Researcher: Which surface of the target, a DUF3253 domain-containing protein, does this minibinder cover?

The target sequence is: MDPVETAIFDLLAKLPAGKSVSPEEVARALDATGWRRELGKVRAVAIGLARSGRLVILRHGKPADPDDFKGVWRMRLPQPDGAA

The starting binder sequence is: MEEEIEEIKRRIEEVIRRLYELELRYPPPLSPEFLEFKDRVLGYLRMFVYVTERALEAGNLEQVRELIRQGEEYVRAAERRLERIERELRRAQ

Here is the predicted structure of the unmutated complex.
């Protein structure tokens, strides 16, 4: 498993159900002092995970299109769509 | 709780085994949709096993229960899609 992917899921597994993490939180888990240079990788990995349905990218608390989002974002585990 | 996780894992693994059987039975080229589905199911299994293990280790039982519920929904959807793929391949035969 990719180290970035591992960091994402490690953090999410420890959170209460439905909670999200920020890209900064993931980046700091990868490199506490040089985290800024990790942000690009975090974004790229998160997009890939979201495209494959393994992660949800959030903007303003709502799911965002992984192929078209800008600005402040967070990520969480997928949730059932409610349609069952 | 651990029994439920293991059952979901076995069901996803069965979907994967049946996808490999289809690859052996039906010669290439395989559709992009088939290949995408196989990749998604493999990825989901890896994520599910990893995240449930980490949540159990952390004592995060609420997250584990939610992962089980989501996993059951996922595997049912995957089983339905696999059945559709099987029908489509037989019809094209």
């Amino acid at each position: 498993m990719d180290p970035v992917e591992t960091a994402i899921f490690d953090l999410l597994a420890k959170l209460p159900a439905g909670k999200s993490v920020s890209p900064e939180e993931v980046a700091r888990a990868l490199d506490a002092t040089g985290w800024r240079r990790e942000l690009g990788k975090v974004r790229a990995v998160a997009i890939g995970l979201a495209r494959s349905g393994r992660l949800v990218i959030l903007r303003h608390g709502k799911p965002a299109d992984p192929d078209d989002f800008k600005g402040v974002w967070r990520m969480r585990l997928p949730q059932p769509d409610g349609a069952a | 709780m651990e029994e439920e996780i293991e059952e979901i894992k076995r069901r996803i693994e069965e979907v994967i085994r049946r996808l490999y059987e289809l690859e052996l039975r039906y010669p290439p080229p395989l559709s992009p949709e088939f290949l995408e589905f196989k990749d998604r199911v493999l990825g989901y299994l890896r994520m599910f096993v990893y995240v449930t293990e980490r949540a159990l280790e952390a004592g995060n039982l609420e997250q584990v229960r939610e992962l089980i519920r989501q996993g059951e929904e996922y595997v049912r959807a995957a089983e339905r899609r696999l059945e559709r793929i099987e029908r489509e391949l037989r019809r094209a035969q």

Modeller: The binder's second and third helices cover a helical face running from target Phe9 to Lys14, the loop after it, a patch around target Arg54, and the tail from target Leu77 onward. This surface mixes hydrophobic side chains with charges and exposed backbone. All structures and binding effects described here are computed, not measured.

Researcher: Each trial is compared with the best design so far, the reference. What do A58I and A77L do to the starting design?

Modeller: The pair comes out ahead in the prediction, and both edits enter the reference. On helix 2, Ala58 only grazes target Lys14, whereas Ile58 rests against target Ala13 and Lys14. On helix 3, Leu77 reaches target Pro80, where alanine has no lasting contact. Binder Arg54 also gains a salt bridge to target Asp10, though binder Gln70 loses a backbone hydrogen bond. The larger hydrophobic side chains probably fill spare room, but their contributions cannot be separated.

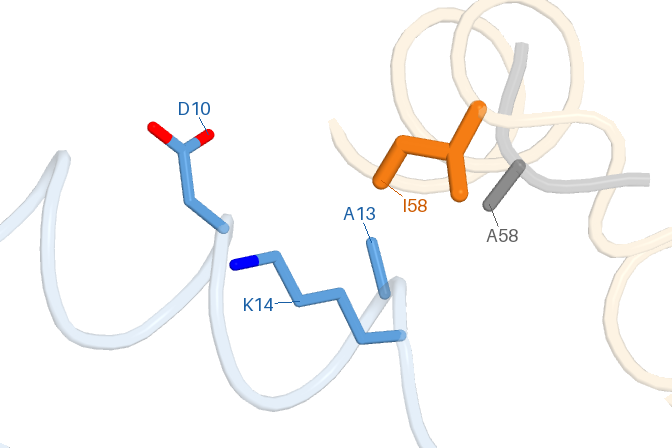
A58I is shown with the old side chain gray, the new one orange, and target Asp10, Ala13 and Lys14 blue. Here and below, any dashes link polar atoms that lie close in one sampled model; some don't hold up in repeat predictions, and the text doesn't count them.

Researcher: What about R40M with A55E, both on helix 2?

Modeller: The predicted effect is strongly negative. In the reference, Arg40 skims target residues Ala50 to Gly53, and Ala55 skims target Ala13. The variant cannot be placed reliably, and those light contacts do not explain so large a loss.

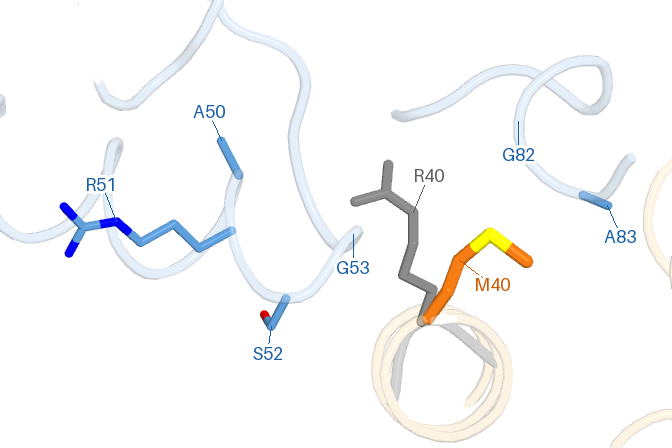
R40M is overlaid on the reference pose near target Arg51, Ser52 and Gly53.

Researcher: How do R54H and R81F fare?

Modeller: They come out far behind in the prediction. Binder His54 hydrogen-bonds to target Asp10 but lacks arginine's salt bridge. On helix 3, Phe81 gives up Arg81's packing and backbone hydrogen bond with target Ala84. Either lost polar link could matter.

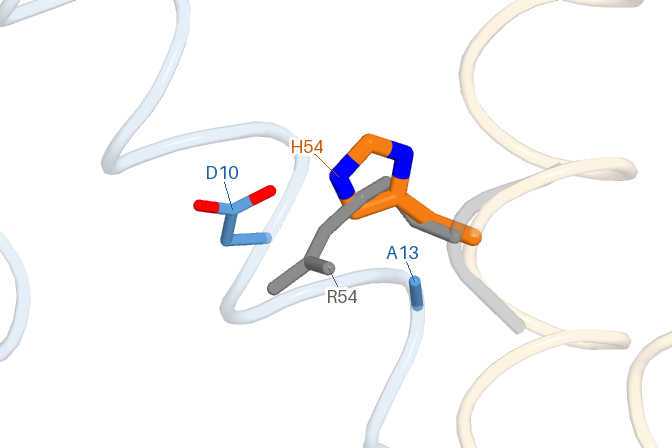
R54H is shown beside target Asp10 and Ala13.

Researcher: And R46Q with L77A?

Modeller: Predicted binding is about unchanged, so the reference stays. On helix 2, Gln46 hydrogen-bonds to target Arg54, removing a close pairing of positive charges, while Ala77 loses leucine's contact with target Pro80. A gain may cancel a loss, or both may matter little.

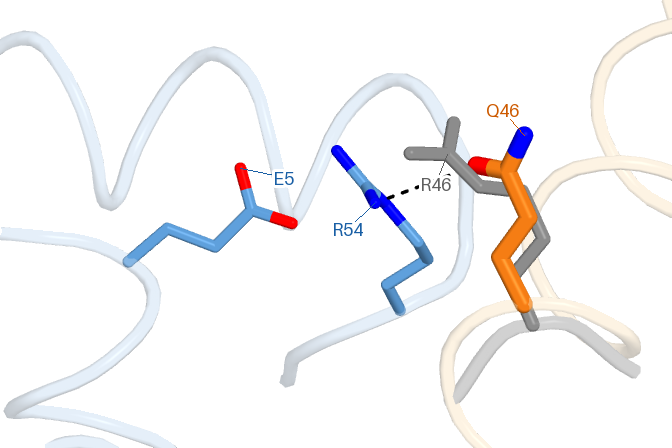
R46Q appears with target Glu5 and Arg54.

Researcher: What happens with Q63Y and E73M on helix 3?

Modeller: This is expected to be a much weaker binder. In the reference, Gln63 hydrogen-bonds to the backbone of target Leu12, and Glu73 lies against target Pro80. No dependable bound arrangement emerges for the variant, so its new contacts are unknown.

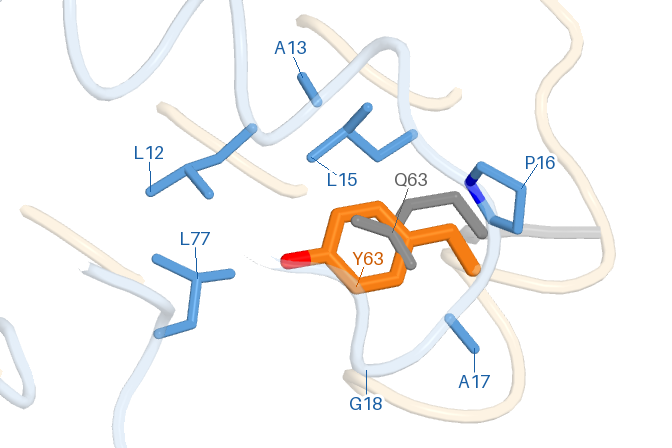
Q63Y is shown near target Leu12, Pro16 and Ala17.

Researcher: Suppose the edits are M47F and Q63G?

Modeller: The predicted effect is strongly negative, and the binder's placement is uncertain. Met47, on helix 2, nestles among target Phe9, Arg54, Leu77 and Pro78. A rigid ring may fit there less readily than flexible methionine, and glycine has no side chain to reach target Leu12.

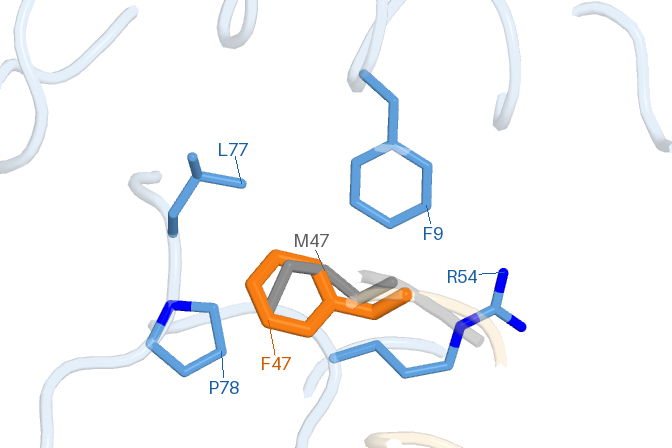
M47F appears among target Phe9, Arg54, Leu77 and Pro78.

Researcher: What does Q63F do alongside L77A?

Modeller: That pair falls far behind in the prediction. Phe63 touches target Leu12, Ala13, Pro16, Ala17 and Leu77 but cannot make glutamine's hydrogen bond. Binder Asn60 also loses its bond to the backbone of target Lys14, and Ala77 no longer reaches target Pro80. Broader packing apparently fails to offset these losses.

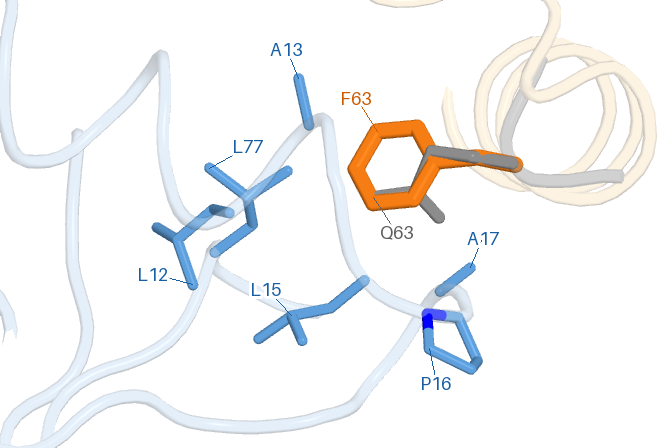
Q63F is shown with target Leu12, Ala13, Pro16, Ala17 and Leu77.

Researcher: How about Y50S and L77G?

Modeller: A much weaker binder is expected, with no trustworthy placement. Tyr50, on helix 2, lies against target Met1 and Phe9 and hydrogen-bonds to target Asp10. Serine is probably too short to do both jobs. Glycine removes the side chain that meets target Pro80 and may loosen helix 3.

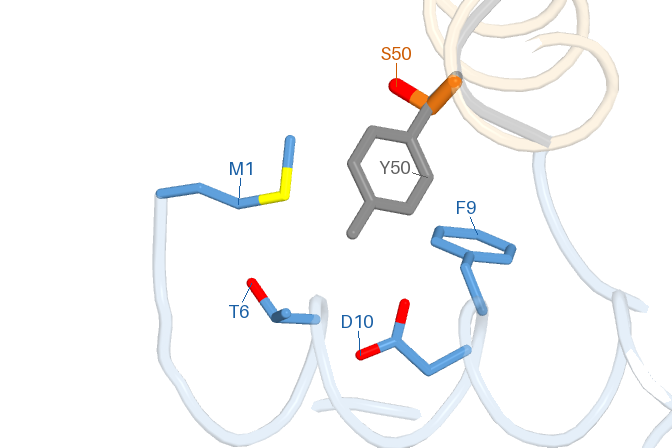
Y50S appears beside target Met1, Phe9 and Asp10.

Researcher: And G43E together with Q63M?

Modeller: They come out far behind in the prediction. On helix 2, Glu43 forms a salt bridge with target Arg54, which glycine hardly reaches. Met63 trades the bond to target Leu12 for contact with target Leu77, which binder Met47 no longer touches. An added salt bridge evidently does not guarantee an overall gain.

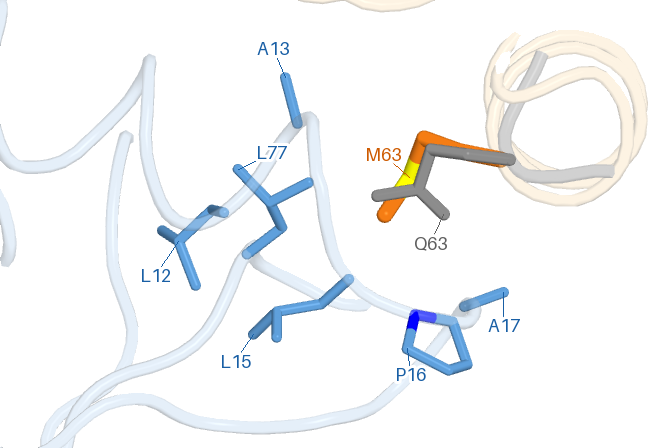
Q63M is shown near target Leu12 and Leu77.

Researcher: What follows from the charge reversals R46D and R54E?

Modeller: The predicted effect is strongly negative, and no reliable complex emerges. Asp46 could in principle complement target Arg54. However, binder Glu54 replaces the salt-bridge partner of target Asp10 with a like charge, a plausible source of repulsion.

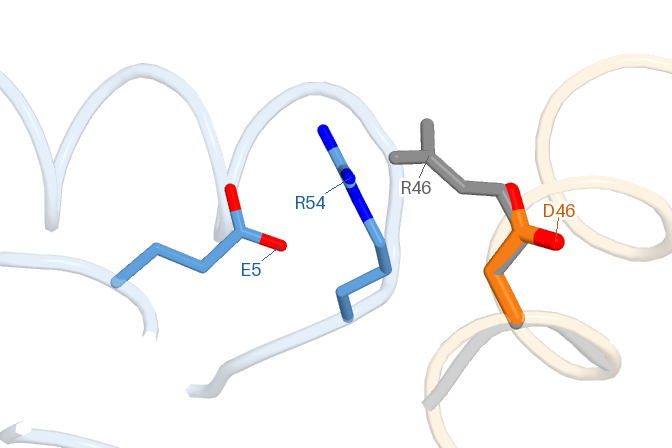
R46D is overlaid on the reference pose beside target Glu5 and Arg54.

Researcher: Where do Y44V and L67W land?

Modeller: Far behind in the prediction. On helix 2, Val44 touches target Gly53 in place of tyrosine's contact with target Pro78. On helix 3, Trp67 presses against target Ala17 and Leu77, where leucine only brushes the latter. Binder Ile58 and Asn60 lose contacts, so the added bulk may disturb the fit nearby.

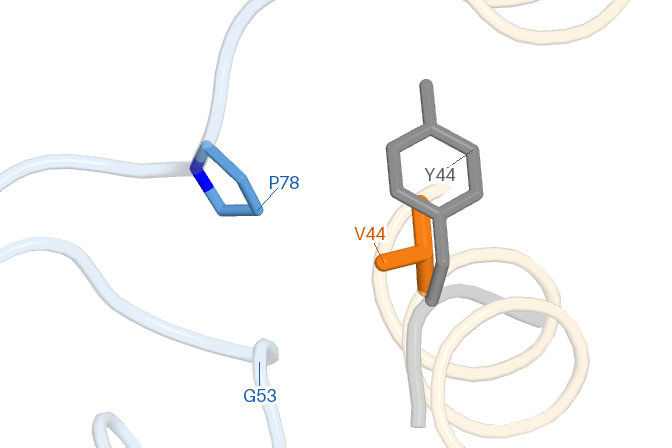
Y44V appears with target Gly53 and Pro78.

Researcher: What about E73D and Y74R on helix 3?

Modeller: This variant is expected to be a weaker binder. Asp73 still meets target Pro80, but Arg74 exchanges tyrosine's packing against target Ala83 for a hydrogen bond to the backbone of target Gly53. Binder Arg81 also loses its bond to target Ala84, suggesting a looser hold on the tail.

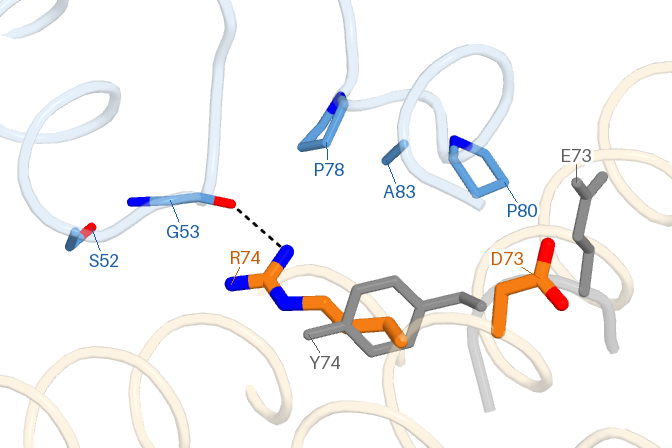
Y74R and E73D are shown with target Gly53, Pro80 and Ala83.

Researcher: And R40E with E73Q?

Modeller: The predicted effect is negative. Glu40 keeps only a faint touch on target Ser52, while Gln73 contacts target Asp81 as well as Pro80. Binder Tyr74 loses target Ala83, and binder Arg81 loses its bond to target Ala84, again pointing to the tail as a possible cause.

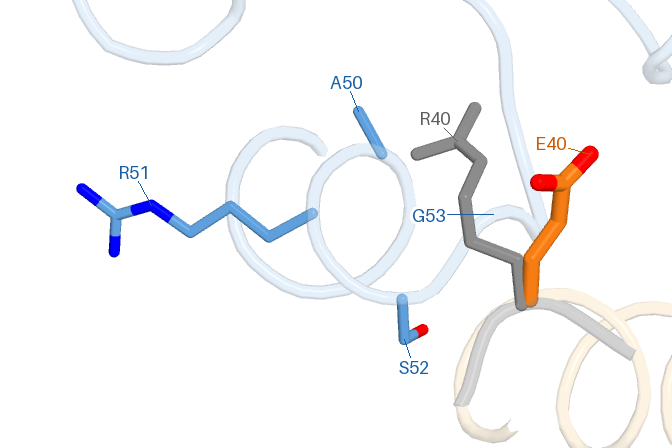
R40E appears beside target Arg51, Ser52 and Gly53.

Researcher: How does the trial of Y50I and Q63W turn out?

Modeller: It comes out far behind in the prediction. Ile50 meets target Ala13 instead of Met1, Phe9 and Asp10, and Trp63 leaves target Leu12 for Phe9, Arg54 and Pro78. Binder Asn60 loses its backbone hydrogen bonds. Such different partners suggest that the whole binder shifts.

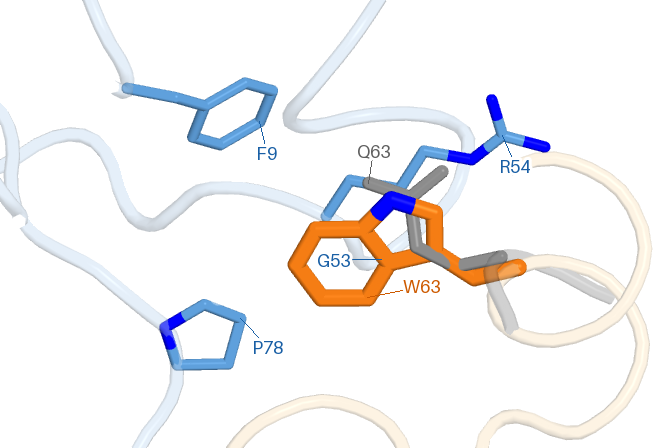
Q63W is shown near target Phe9, Arg54 and Pro78, with the old binder overlaid on the new pose.

Researcher: What if Y50I comes with L77F instead?

Modeller: That is also expected to be a much weaker binder. Ile50 keeps the packing against target Met1 and Phe9 but has no hydroxyl for target Asp10. Phe77 loses target Pro80, and other tail contacts go too, so either edit could be responsible.

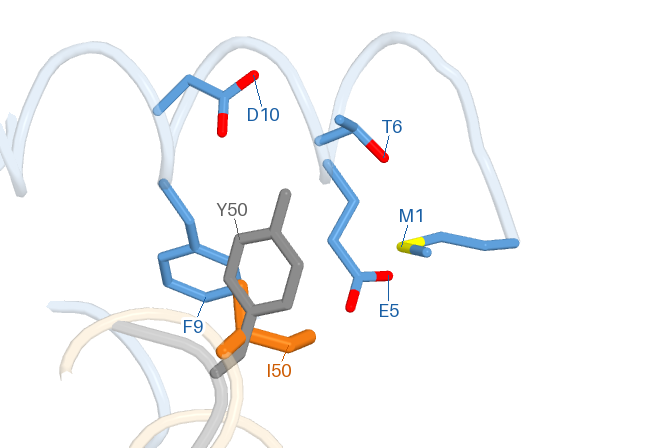
Y50I appears with target Met1, Phe9 and Asp10.

Researcher: What do A55R and E66D bring?

Modeller: Their predicted effect is negative. Arg55 reaches much farther than alanine, bonding to the backbone of target Leu12, Ala13 and Leu15, while Asp66 on helix 3 retains contact with target Ala17. But binder Asn60 loses bonds to target Lys14 and Leu15, and binder Ile58 loses target Ala13. Arginine may be competing with its neighbours.

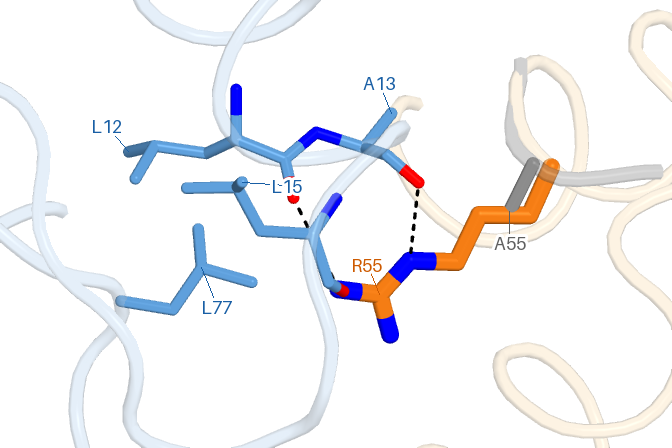
A55R is shown beside target Leu12, Ala13 and Leu15.

Researcher: And Y50R with E66Y?

Modeller: The pair ends up far behind in the prediction. Arg50 still lies against target Met1 and Phe9 but, despite its charge, does not replace tyrosine's bond to target Asp10. Tyr66 keeps target Ala17 and adds contact with target Gly18 and a hydrogen bond to target Gln79, apparently without compensating.

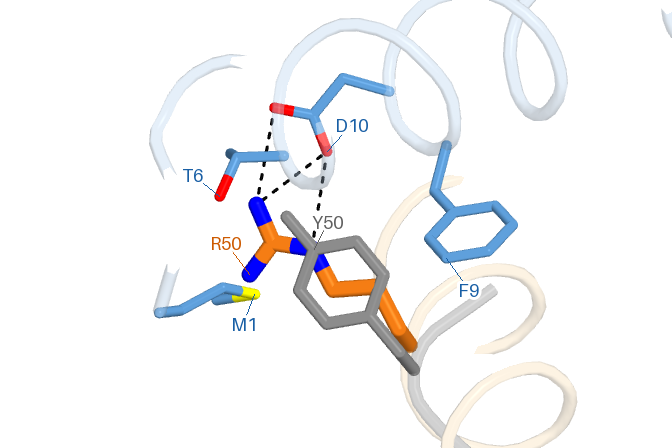
Y50R appears near target Met1, Phe9 and Asp10.

Researcher: What about E36D and R40K on helix 2?

Modeller: The predicted effect is positive, and both edits enter the reference. Lys40 settles against target Ser52 and Gly53, which arginine only skims, while position 36 has no lasting target contact before or after. Lysine may fit this edge better while keeping the positive charge, though an indirect contribution from Asp36 remains possible.

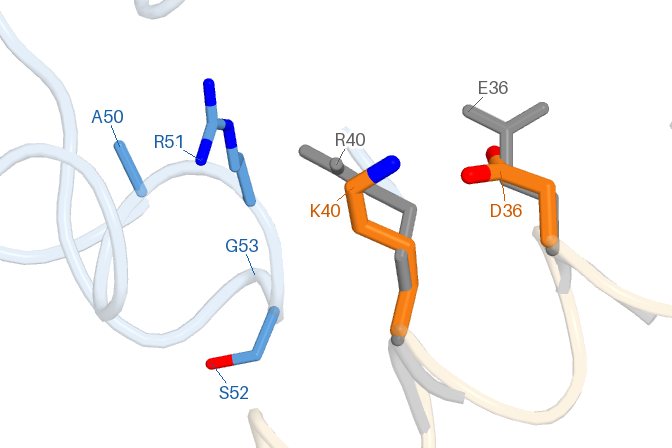
R40K and E36D are shown with target Arg51, Ser52 and Gly53.

Researcher: Which design is best overall?

Modeller: The one carrying E36D, R40K, A58I and A77L. It is expected to be a much stronger binder than the starting design, and its interface is predicted with confidence.

Its sequence is: MEEEIEEIKRRIEEVIRRLYELELRYPPPLSPEFLDFKDKVLGYLRMFVYVTERALEIGNLEQVRELIRQGEEYVRLAERRLERIERELRRAQ

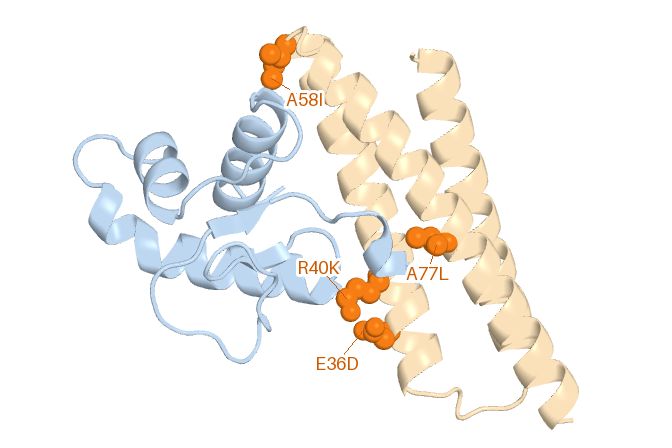
The final complex shows the target in pale blue and the binder in pale orange, with side chains that differ from the start as orange spheres.

Researcher: So what does this target want from a binder?

Modeller: The predictions favor a hydrophobic centre, with binder Met47, Tyr50 and Val51 around target Phe9, bordered by well-placed polar groups. Binder Tyr50 and Arg54 offer target Asp10 a hydroxyl and a positive charge, while the amides of Gln63 and the loop residue Asn60 hold the target backbone from Leu12 to Leu15. At the edges, they favor lysine at binder position 40, larger aliphatic side chains at 58 and 77, and Tyr74 and Arg81 along the target's tail.

Because the edits come in pairs, preferences at single positions are inferences. Still, every variant replacing binder Tyr50, Arg54 or Gln63 falls far behind in the prediction. The predictions argue against trading those polar links for bulk, and against adding contacts that displace existing ones at the target's loop or tail.